A computed mutation series for a minibinder against an AMP-binding enzyme

The target is an AMP-binding enzyme from Bradyrhizobium, and the sequence used may be only one domain of it.

Target sequence: MLTTSPQVKQAAVIAARDPIRDEEVAAFIVSNDGADASRELAQDIFRFCRERLAAFKLPAWIAFVAELPLTSTNKIQKHVLLGADRDPQSHPGMIDLRQDKTNAIRQSN

Starting minibinder: SNASRVARFRLNGSLPALAALIDVASDPGDLVFDMDTGEVTVRGDEDVDVEEVARRIKARADEIVAEENQ

In silico complex, binder last:
């Protein structure tokens, strides 16, 4: 366990629409204090994952949310996060990491 | 089997758990992690063995923690 790692309170990983590959990985993260919800934090999380996961599995999208939208049966309400089209760019806090993922794929070779 | 299934398990460490969740999630459906309880909730369609997915996430998270201790 890293002493300097960010504190993730909750996370959900869902498929987001991608015009080229049909689906991409989107991670929705609730952090403990929310104060550092930023591109820098998303890139730190991305880098931690890059060092440990195959590059193809890295999240192309990260968003920080105050809470996860769950039904009374604890099912993720994807339309609240991504809209009817499941378009990650429709979420106002969505952080685009597609270029970072492309760079990681190239560097893993 | 039901249309939706849930499995739950406990993890230590938020970043190893998040990385493990992401690593496994590319195959299954919706996955939710709750660090306050240490519980990960795995949900899937009728064809997803959520208990196996949960075991894979825990095993992967344990591997990541072990690698950090090298």
């Amino acid at each position: 366990m890293l002493t300097t790692s960010p504190q993730v309170k909750q996370a959900a990983v869902i498929a987001a629409r991608d015009p080229i590959r049909d689906e991409e990985v989107a991670a929705f993260i609730v952090s403990n204090d929310g104060a550092d919800a930023s591109r820098e934090l998303a890139q730190d999380i991305f880098r931690f994952c890059r060092e440990r996961l195959a590059a193809f599995k890295l999240p192309a999208w990260i968003a920080f949310v105050a809470e996860l939208p769950l039904t009374s049966t604890n099912k993720i309400q994807k339309h609240v996060l991504l809209g009817a089209d499941r378009d990650p760019q429709s979420h106002p806090g969505m952080i685009d990491l597609r270029q970072d993922k492309t760079n990681a794929i190239r560097q893993s070779n | 089997s039901n249309a939706s299934r849930v499995a739950r398990f406990r993890l230590n460490g938020s970043l190893p758990a998040l990385a493990a969740l992401i690593d496994v999630a590319s195959d299954p459906g919706d996955l939710v992690f709750d660090m306050d309880t240490g519980e990960v909730t795995v949900r899937g369609d009728e064809d997803v063995d959520v208990e196996e997915v949960a075991r894979r996430i825990k095993a992967r998270a344990d591997e990541i923690v072990a690698e950090e201790n090298q």

Every structure and every binding effect described here was computed from models, not measured, so whether any of these designs really binds is unknown.

The first candidate carried R8K/E68P, and it is predicted to be harmless, with no clear gain or loss against the starting design. Residue 8, in the binder's first strand, had no lasting contact with the target as arginine or as lysine. Glu68, in the second helix, had rested against the target's Phe48, and Pro68 gave that up. Leu15 also lost its contact with the target's Pro6, and Asp36 its contact with Lys9. The contact at Glu68 was probably dispensable, since proline is smaller and uncharged and could not replace it. The starting design remained the best design so far.

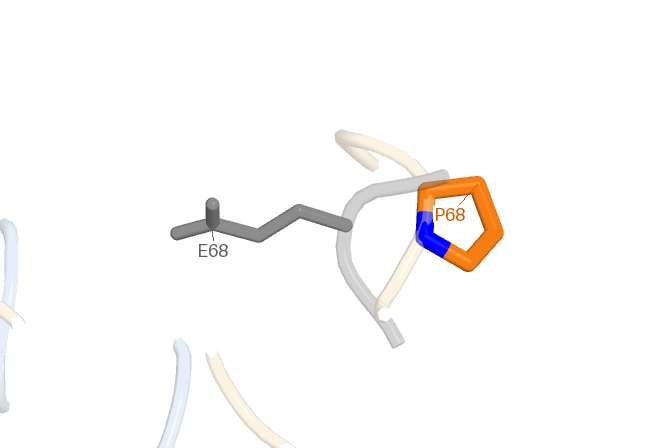
E68P, with the old side chain in gray, the new one in orange and the old binder laid onto the new pose; no target residue is close enough to be drawn. Throughout, dashed lines are the polar contacts of just the one model drawn; a bond that most other predictions lack is treated as absent in the text.

R8H/M35T came next, and the predicted binding was again about the same. His8 found no partner on the target, just like Arg8. Met35, in a loop, had lain against the target's Val8 and Lys9 while its backbone hydrogen-bonded with the backbone of Lys9. Thr35 kept that backbone pairing, and its side chain formed hydrogen bonds to the backbone of Val8 and Lys9. Threonine's polar group may have made up for the lost bulk of methionine. Neither mutation was carried forward.

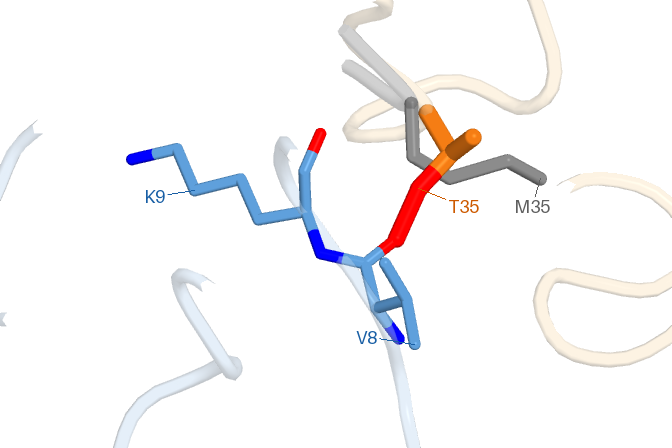
M35T beside the target's Val8 and Lys9.

The candidate with L15R/L18N/D34W/I64E is predicted to destabilize the complex severely. Its model gave no reliable placement of the binder, so only the old contacts can be read. In the best design so far, Leu15 and Leu18 in the first helix and Ile64 in the second covered the target's Phe48 and Ile45, with Leu15 also reaching Ser5 and Pro6, and Ile64 reaching Arg52. Asp34, in the second strand, sat only loosely near Lys9 and Gln10. A likely reason for the loss is that charged or polar groups replaced three greasy ones facing a largely greasy patch, though the share of each mutation is unknown. The starting design stayed in place.

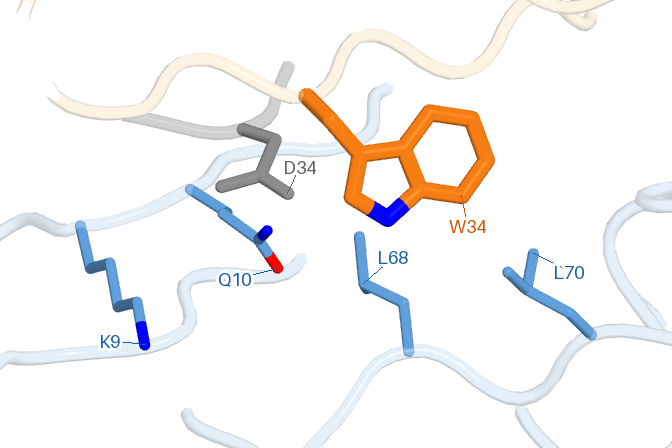
D34W near the target's Lys9, Gln10, Leu68 and Leu70.

With P16L/D30E, the modelled interface neither improved nor deteriorated noticeably. Pro16, in the first helix, had pressed against the target's Phe48, and Leu16 made only a light contact there. Asp30, in the second strand, had formed a salt bridge with the target's Lys78; Glu30 lost it and lay against Ile76 instead. Leu18 picked up Ile29, while Ser14 lost its hydrogen bond to the backbone of Pro6, Leu15 its contact with Pro6, and Met35 its contact with Val8. Glutamate keeps the negative charge near Lys78, which may be why the change was tolerated. The best design so far was unchanged.

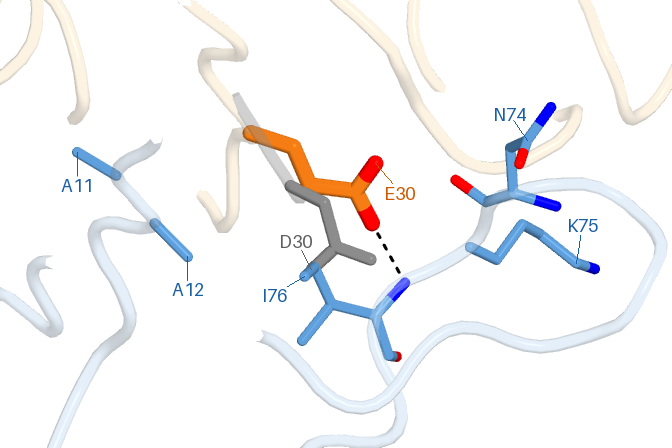
D30E near the target's Ala11, Ala12, Asn74, Lys75 and Ile76, with the old binder laid onto the new pose.

A19R/L21K/D30G/R43K is predicted to be very harmful. Here too the model could not place the binder with confidence. Before the change, Ala19 met the target's Phe48, Leu21 met Ala11 and Val13, Asp30 paired with Lys78, and Arg43, in the third strand, hydrogen-bonded to the backbone of Thr73 and touched Asn74. Two new positive charges on the first helix, facing greasy target residues, offer a plausible cause, but the four mutations cannot be separated. None was kept.

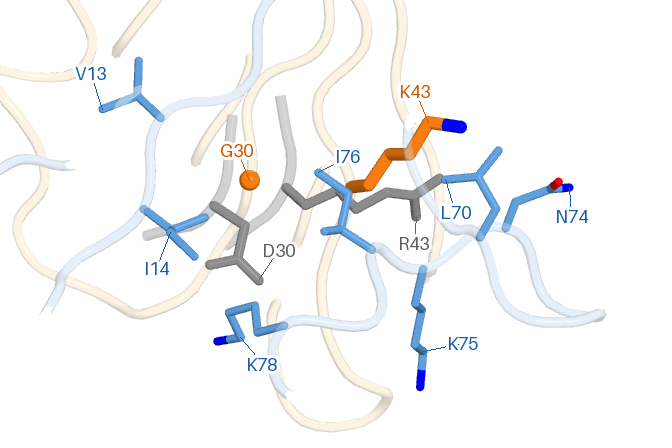
R43K and D30G near the target's Val13, Ile14, Leu70, Asn74, Lys75, Ile76 and Lys78.

D23Q/D36W is predicted to be harmless, with binding close to that of the best design so far. Asp23, in the first helix, had touched the target's Leu53 and engaged Lys57 twice, through a backbone hydrogen bond and through a salt bridge. Gln23 kept Leu53 and the backbone hydrogen bond but, having no charge, lost the salt bridge. In the loop, Trp36 made a weaker contact with Lys9 than Asp36 had. Phe33 gained a contact with Ala11, and Leu15 lost Pro6. The contacts that Gln23 retained may have been enough. The starting design still stood.

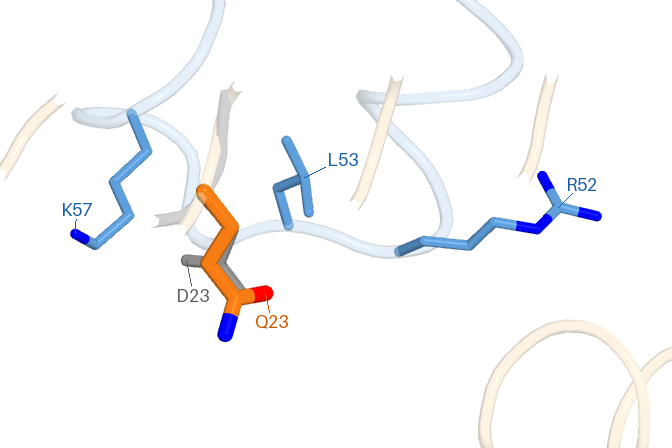
D23Q near the target's Arg52, Leu53 and Lys57.

For F9M/R43T, predicted binding was stronger, and this candidate became the best design so far. Residue 9, in the first strand, had no lasting target contact before or after. Arg43 gave up its hydrogen bond to the backbone of Thr73 and its contact with Asn74, and Thr43 settled against the target's Ile76. Elsewhere Leu15 reached Leu2 and Val32 reached Ala12, while Asp36 let go of Lys9. A small, uncharged side chain may suit Ile76 better than a long charged one, but the two mutations were never tested apart.

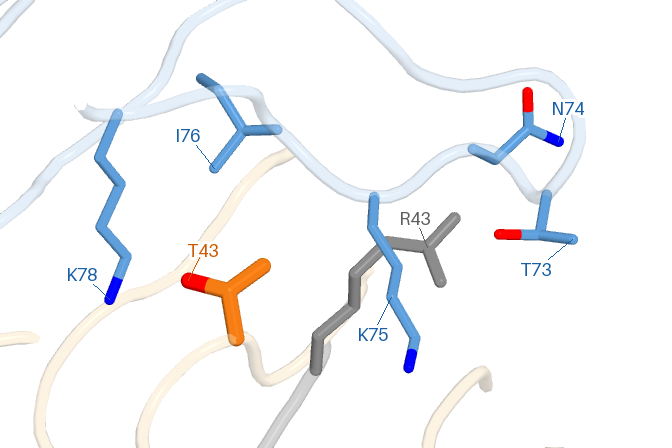
R43T near the target's Thr73, Asn74, Lys75, Ile76 and Lys78.

L18W/M35W/T41N/E67Q, built on that new design, is predicted to leave the stability of the complex about where it was. Trp18 kept the target's Ile29 and Ile45 and added Ala11. Trp35 kept Val8, Lys9 and the backbone pairing with Lys9, and spread to Gln10 and Ala11. Asn41, in the third strand, turned a loose contact with Asn74 into a firm one with a hydrogen bond to its backbone. Residue 67 touched nothing in either form. Against these gains, Leu21 lost both Ala11 and Val13, and Leu15 exchanged Leu2 for Asp44. The large Trp18 may have taken Leu21's place at Ala11, so that gains and losses offset each other. The mutations were set aside.

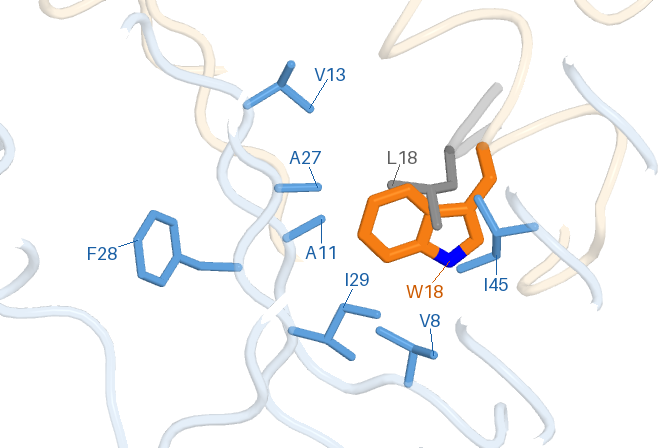
L18W near the target's Val8, Ala11, Val13, Ala27, Phe28, Ile29 and Ile45.

The candidate with L15I/A25Y is predicted to destabilize the complex. Leu15 had covered the target's Leu2, Ile45 and Phe48; Ile15 held Phe48 and met Val8, but lost the other two. Tyr25, in the loop after the first helix, did more than Ala25 had: it kept Val13, added Ile14 and hydrogen-bonded to the backbone of Ala15. Val32 lost Ala12. The new contacts of Tyr25 evidently did not bring a predicted gain, and the poorer cover by Ile15 may be part of the reason. F9M/R43T remained the best design so far.

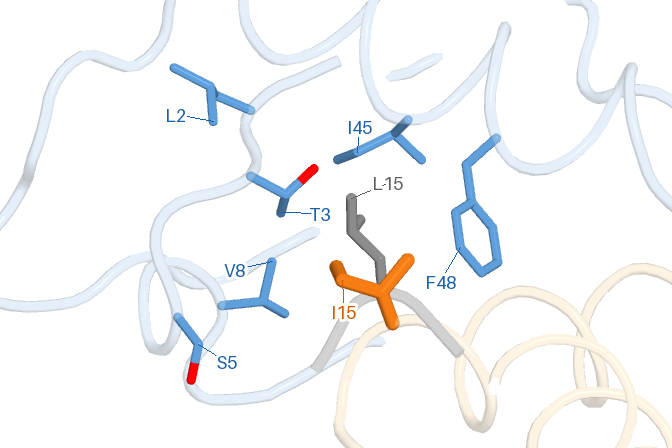
L15I near the target's Leu2, Thr3, Ser5, Val8, Ile45 and Phe48.

L21W/I22V also made the modelled interface deteriorate. Trp21 touched the same target residues as Leu21, Ala11 and Val13. Val22 kept Leu53 but no longer reached Pro59, as Ile22 had. Asp30 gained Ile76 and Val32 exchanged Ala12 for Leu70, yet Ala25 lost Val13, and Leu31 lost its backbone hydrogen bond with Val13. Valine's smaller size probably accounts for the lost contact with Pro59, but the tryptophan may have done harm as well. Neither was carried forward.

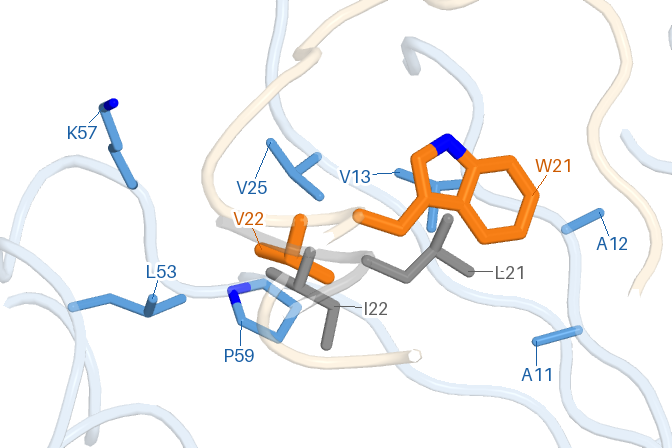
I22V and L21W near the target's Ala11, Ala12, Val13, Val25, Leu53, Lys57 and Pro59.

Predicted binding was far weaker for L18Y/D23E, whose model again lacked a trustworthy placement of the binder. Leu18 had been lying against the target's Ile29 and Ile45, and Asp23 had been touching Leu53 and forming a salt bridge with Lys57. Glutamate keeps the charge but is longer, and tyrosine is larger and more polar than leucine. Bulk at position 18 is unlikely to be the whole story, because tryptophan was tolerated there in other company. The old contacts do not settle the cause, and the best design so far held.

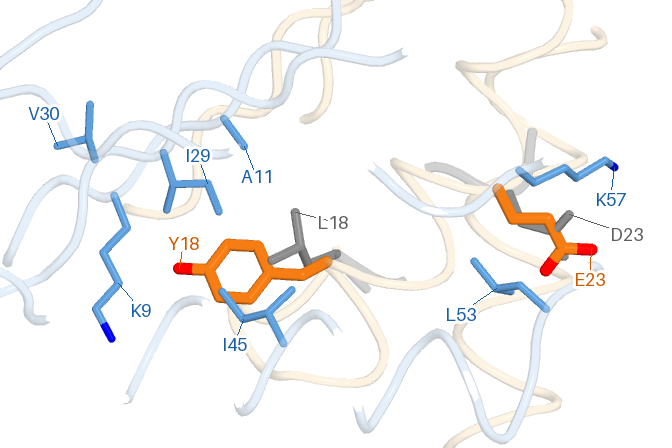
D23E and L18Y near the target's Lys9, Ala11, Ile29, Val30, Ile45, Leu53 and Lys57.

S4Y/D27G/G29I/M35A is predicted to stabilize the complex strongly, and it replaced F9M/R43T as the best design so far, keeping those two earlier mutations. Tyr4, near the start of the chain, came loosely within reach of the target's Thr73 and Lys75, where Ser4 had touched nothing. Gly27, in a loop, grazed Ala15 and Glu23, and Ile29, in the second strand, brushed Val13 much as Gly29 had. Ala35 gave up Val8 but kept Lys9 and the backbone pairing with it. Around them, Ile22 gained Val13, Asp30 gained Ile76, and Ala25 moved from Val13 to Val25, while Leu15 lost Leu2 and Leu21 lost Ala11. Removing the negative charge of Asp27 near Glu23 may have helped, but these modest contacts do not explain so large an effect, and no single mutation can be credited.

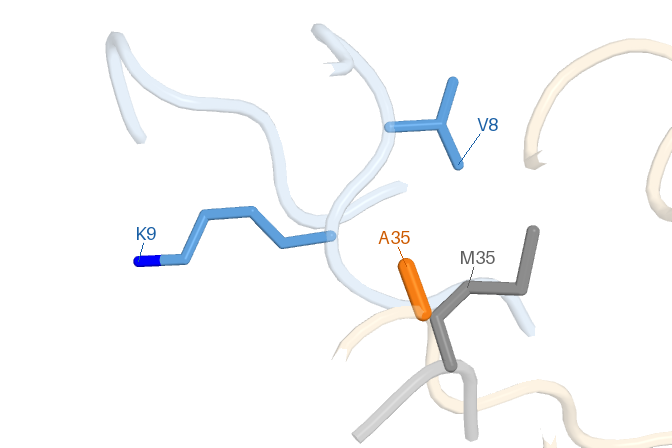
M35A beside the target's Val8 and Lys9.

On this new design, R8Q/L31K/D34P/E68K is predicted to be very harmful. Leu31, in the second strand, had shared a backbone hydrogen bond with the target's Val13; Lys31 lost it and only skimmed Ala11, Ala12 and Val13. Asp34 had hydrogen-bonded to Gln10, and Pro34 merely came near Lys9. Lys68 touched Phe48 and Arg52 more weakly than Glu68 had touched Phe48, and Gln8 lost a faint contact with Thr73. The whole binder moved on the target, Ile22 lost Val13, and Ala25 returned from Val25 to Val13. Proline's inability to replace the hydrogen bond of Asp34 is one likely contributor among several. All four were dropped.

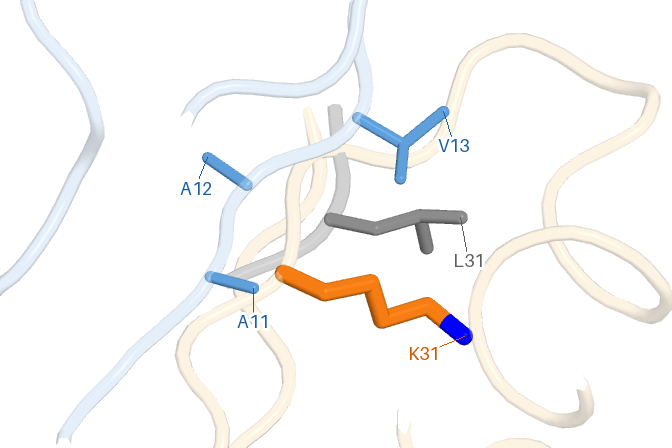
L31K near the target's Ala11, Ala12 and Val13.

L21F/A25L/A35S/I64V also left predicted binding far weaker. The direct contacts changed little: Phe21 still met the target's Val13, Ser35 still held Lys9 with its backbone pairing intact, and Val64 still lay on Phe48. Leu25 turned from Val25 to Val13. Leu15 gained Ile45 as Leu18 lost it, and Asp30 pulled away from Ile14 and lost its packing against Lys78. Such small shifts do not account for so large a loss. The best design so far was untouched.

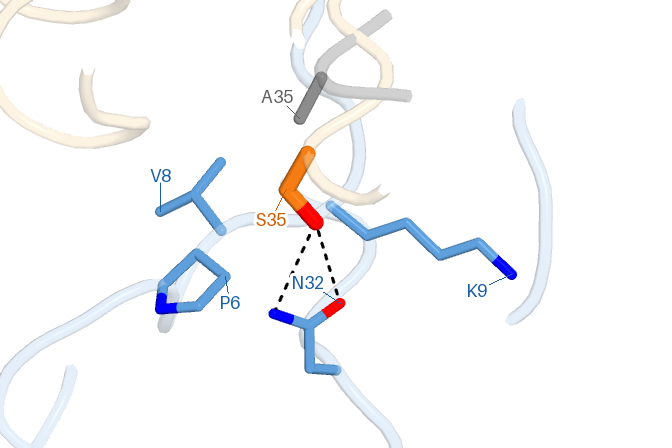
A35S near the target's Pro6, Val8, Lys9 and Asn32.

R8Y/I22F/G27N/R60E is predicted to destabilize the complex greatly. Phe22 kept the target's Val13 and Pro59 and gained Ala27 and Cys49, but lost Leu53. Asn27 formed a hydrogen bond to Glu23, and Tyr8 moved from a faint contact with Thr73 to one with Asn74. In the second helix, Arg60 had hydrogen-bonded to the backbone of Arg52; Glu60 only brushed Leu53. Glu68 gained a salt bridge with Arg52, and Ala25 lost Val25. Phenylalanine may simply be too bulky for the place of Ile22, though the loss at Arg60 could matter as much. None was kept.

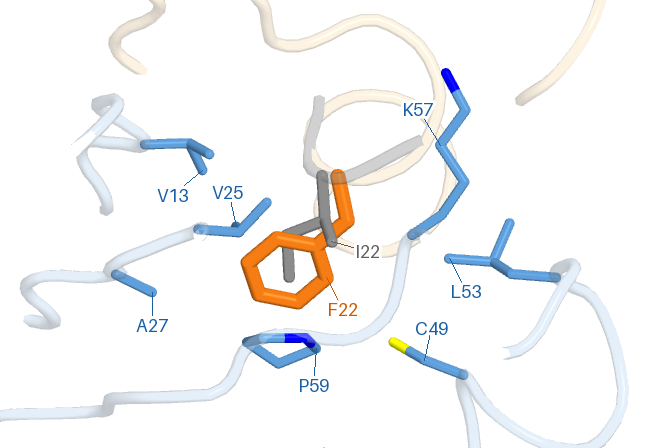
I22F near the target's Val13, Val25, Ala27, Cys49, Leu53, Lys57 and Pro59.

With R8Q/D30Y/D34H/R60Y, the modelled interface deteriorated badly. Asp30 had touched the target's Ile14, Ile76 and Lys78 and formed a salt bridge with Lys78; Tyr30 kept only a contact with Lys78. His34 preserved the hydrogen bond to Gln10, and Tyr60 preserved the one to the backbone of Arg52 while adding Leu53. Gln8 touched nothing. Thr43 lost Lys75, Ile64 exchanged Phe48 for Arg52, and Glu68 paired with Arg52. Tyrosine lacks the negative charge that suits Lys78, which may explain part of the damage. The best design so far was kept.

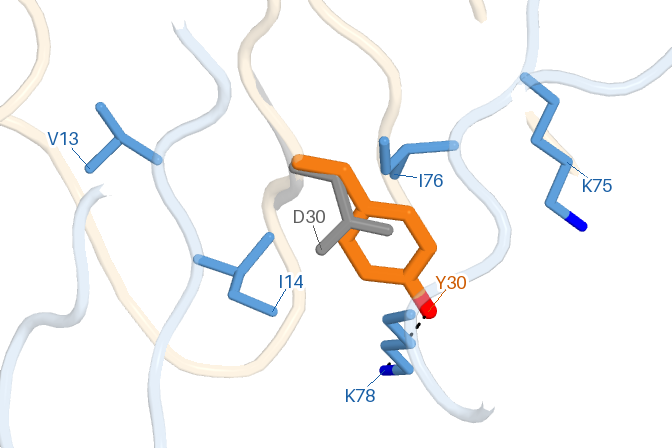
D30Y near the target's Val13, Ile14, Lys75, Ile76 and Lys78.

L21I/F33L is predicted to be harmful, though less drastically. Ile21 still met the target's Val13, and Leu33, in the second strand, still paired backbone to backbone with Ala11. The differences lay nearby: Asp34 lost its hydrogen bond to Gln10, Asp30 its packing against Lys78, and Ala25 its contact with Val25, while Ile22 gained Val25 and Val32 gained Ile76. The lost polar contact of Asp34 may contribute, but why these two mutations should cause it is not evident. Neither was adopted.

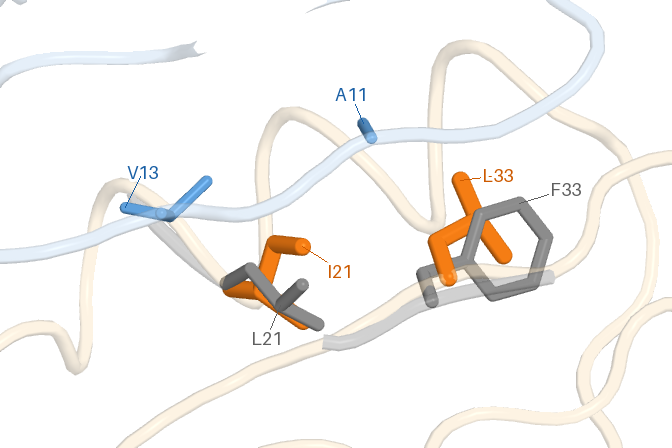
F33L and L21I near the target's Ala11 and Val13.

I22L/D23H/F33I/R60W is predicted to weaken binding heavily. Leu22 kept the target's Val13, Leu53 and Pro59, and His23 kept Leu53 and the backbone hydrogen bond to Lys57. Ile33, however, lost the backbone pairing with Ala11, and Trp60 lost the hydrogen bond to the backbone of Arg52, leaving only light contacts. Ser14 gained a hydrogen bond to the backbone of Val8, and Asp30 one to that of Ile76, but Asp30 lost Ile14 and Ala25 lost Val25; Ile45 passed from Leu18 to Leu15. The two lost hydrogen bonds are the likeliest reason. The best design so far stood.

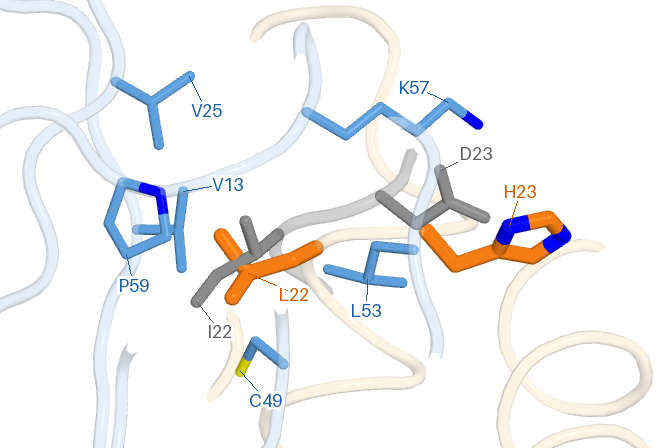
I22L and D23H near the target's Val13, Val25, Cys49, Leu53, Lys57 and Pro59.

The candidate with L21D/G27I is predicted to destabilize the complex severely. Leu21 had rested against the target's Val13, and Asp21 touched nothing. Ile27 lost the light contacts of Gly27 with Ala15 and Glu23. The binder shifted on the target, and Leu15 and Ala19 came away from Phe48 and Leu18 from Ile45. A negative charge is a poor match for greasy Val13, which probably contributed, although G27I may have too. Neither mutation was retained.

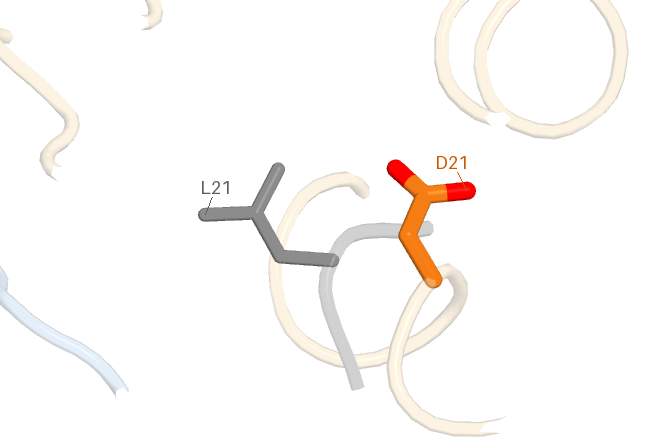
L21D, with the old binder laid onto the new pose; no target residue is close enough to be drawn.

The overall best was therefore the candidate that added S4Y/D27G/G29I/M35A to F9M/R43T, and its predicted binding is far stronger than that of the starting design.

Best design: SNAYRVARMRLNGSLPALAALIDVASGPIDLVFDADTGEVTVTGDEDVDVEEVARRIKARADEIVAEENQ

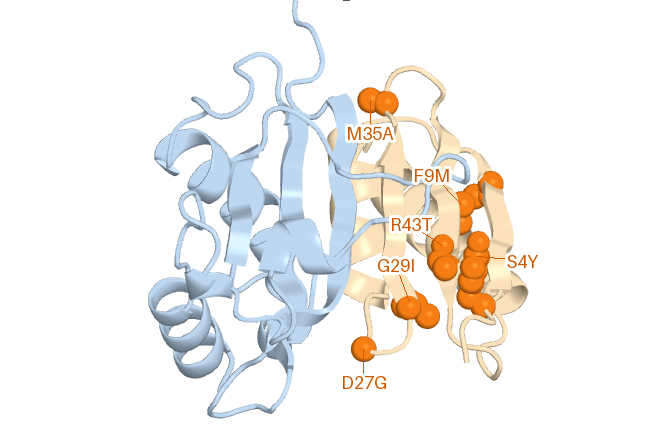
The whole final complex, with the target in pale blue, the binder in pale orange and the side chains that differ from the start as orange spheres.

What the predictions favor for this target is a greasy first helix. Leu15, Pro16, Leu18 and Ala19 cover Phe48 and Ile45, while Leu21 and Ile22 serve Val13, Leu53 and Pro59. Charged replacements at 15, 19 and 21 appeared only in losing candidates, but so did every other replacement of Leu21 and Ile22, even greasy ones that kept most contacts. The safest reading is to leave those two alone. Position 18 tolerated tryptophan, and position 16 leucine, in the company tested.

Along the second strand, the predictions favor keeping the backbone pairing of Leu31 with Val13 and of Phe33 with Ala11, together with a negative side chain at 30, near Lys78, and Asp34, which can hydrogen-bond to Gln10. Lysine at 31 and proline at 34 should be avoided. At 35, a small side chain is enough as long as the backbone pairing with Lys9 survives; alanine came with a large gain, but serine with a large loss, each alongside other mutations. Threonine at 43, near Ile76 and Lys75, is favored over arginine, again without proof that it acted alone.

In the second helix, Arg60 is best kept for its hydrogen bond to the backbone of Arg52, and Ile64 for its cover of Phe48, whereas Glu68 looked replaceable in the starting design. Asp23 did not need its salt bridge with Lys57 when glutamine took its place. Glycine at 27 is favored over asparagine or isoleucine. Nearly all these mutations were tested in groups, so each lesson about a single position is a lead to test alone, not a settled rule.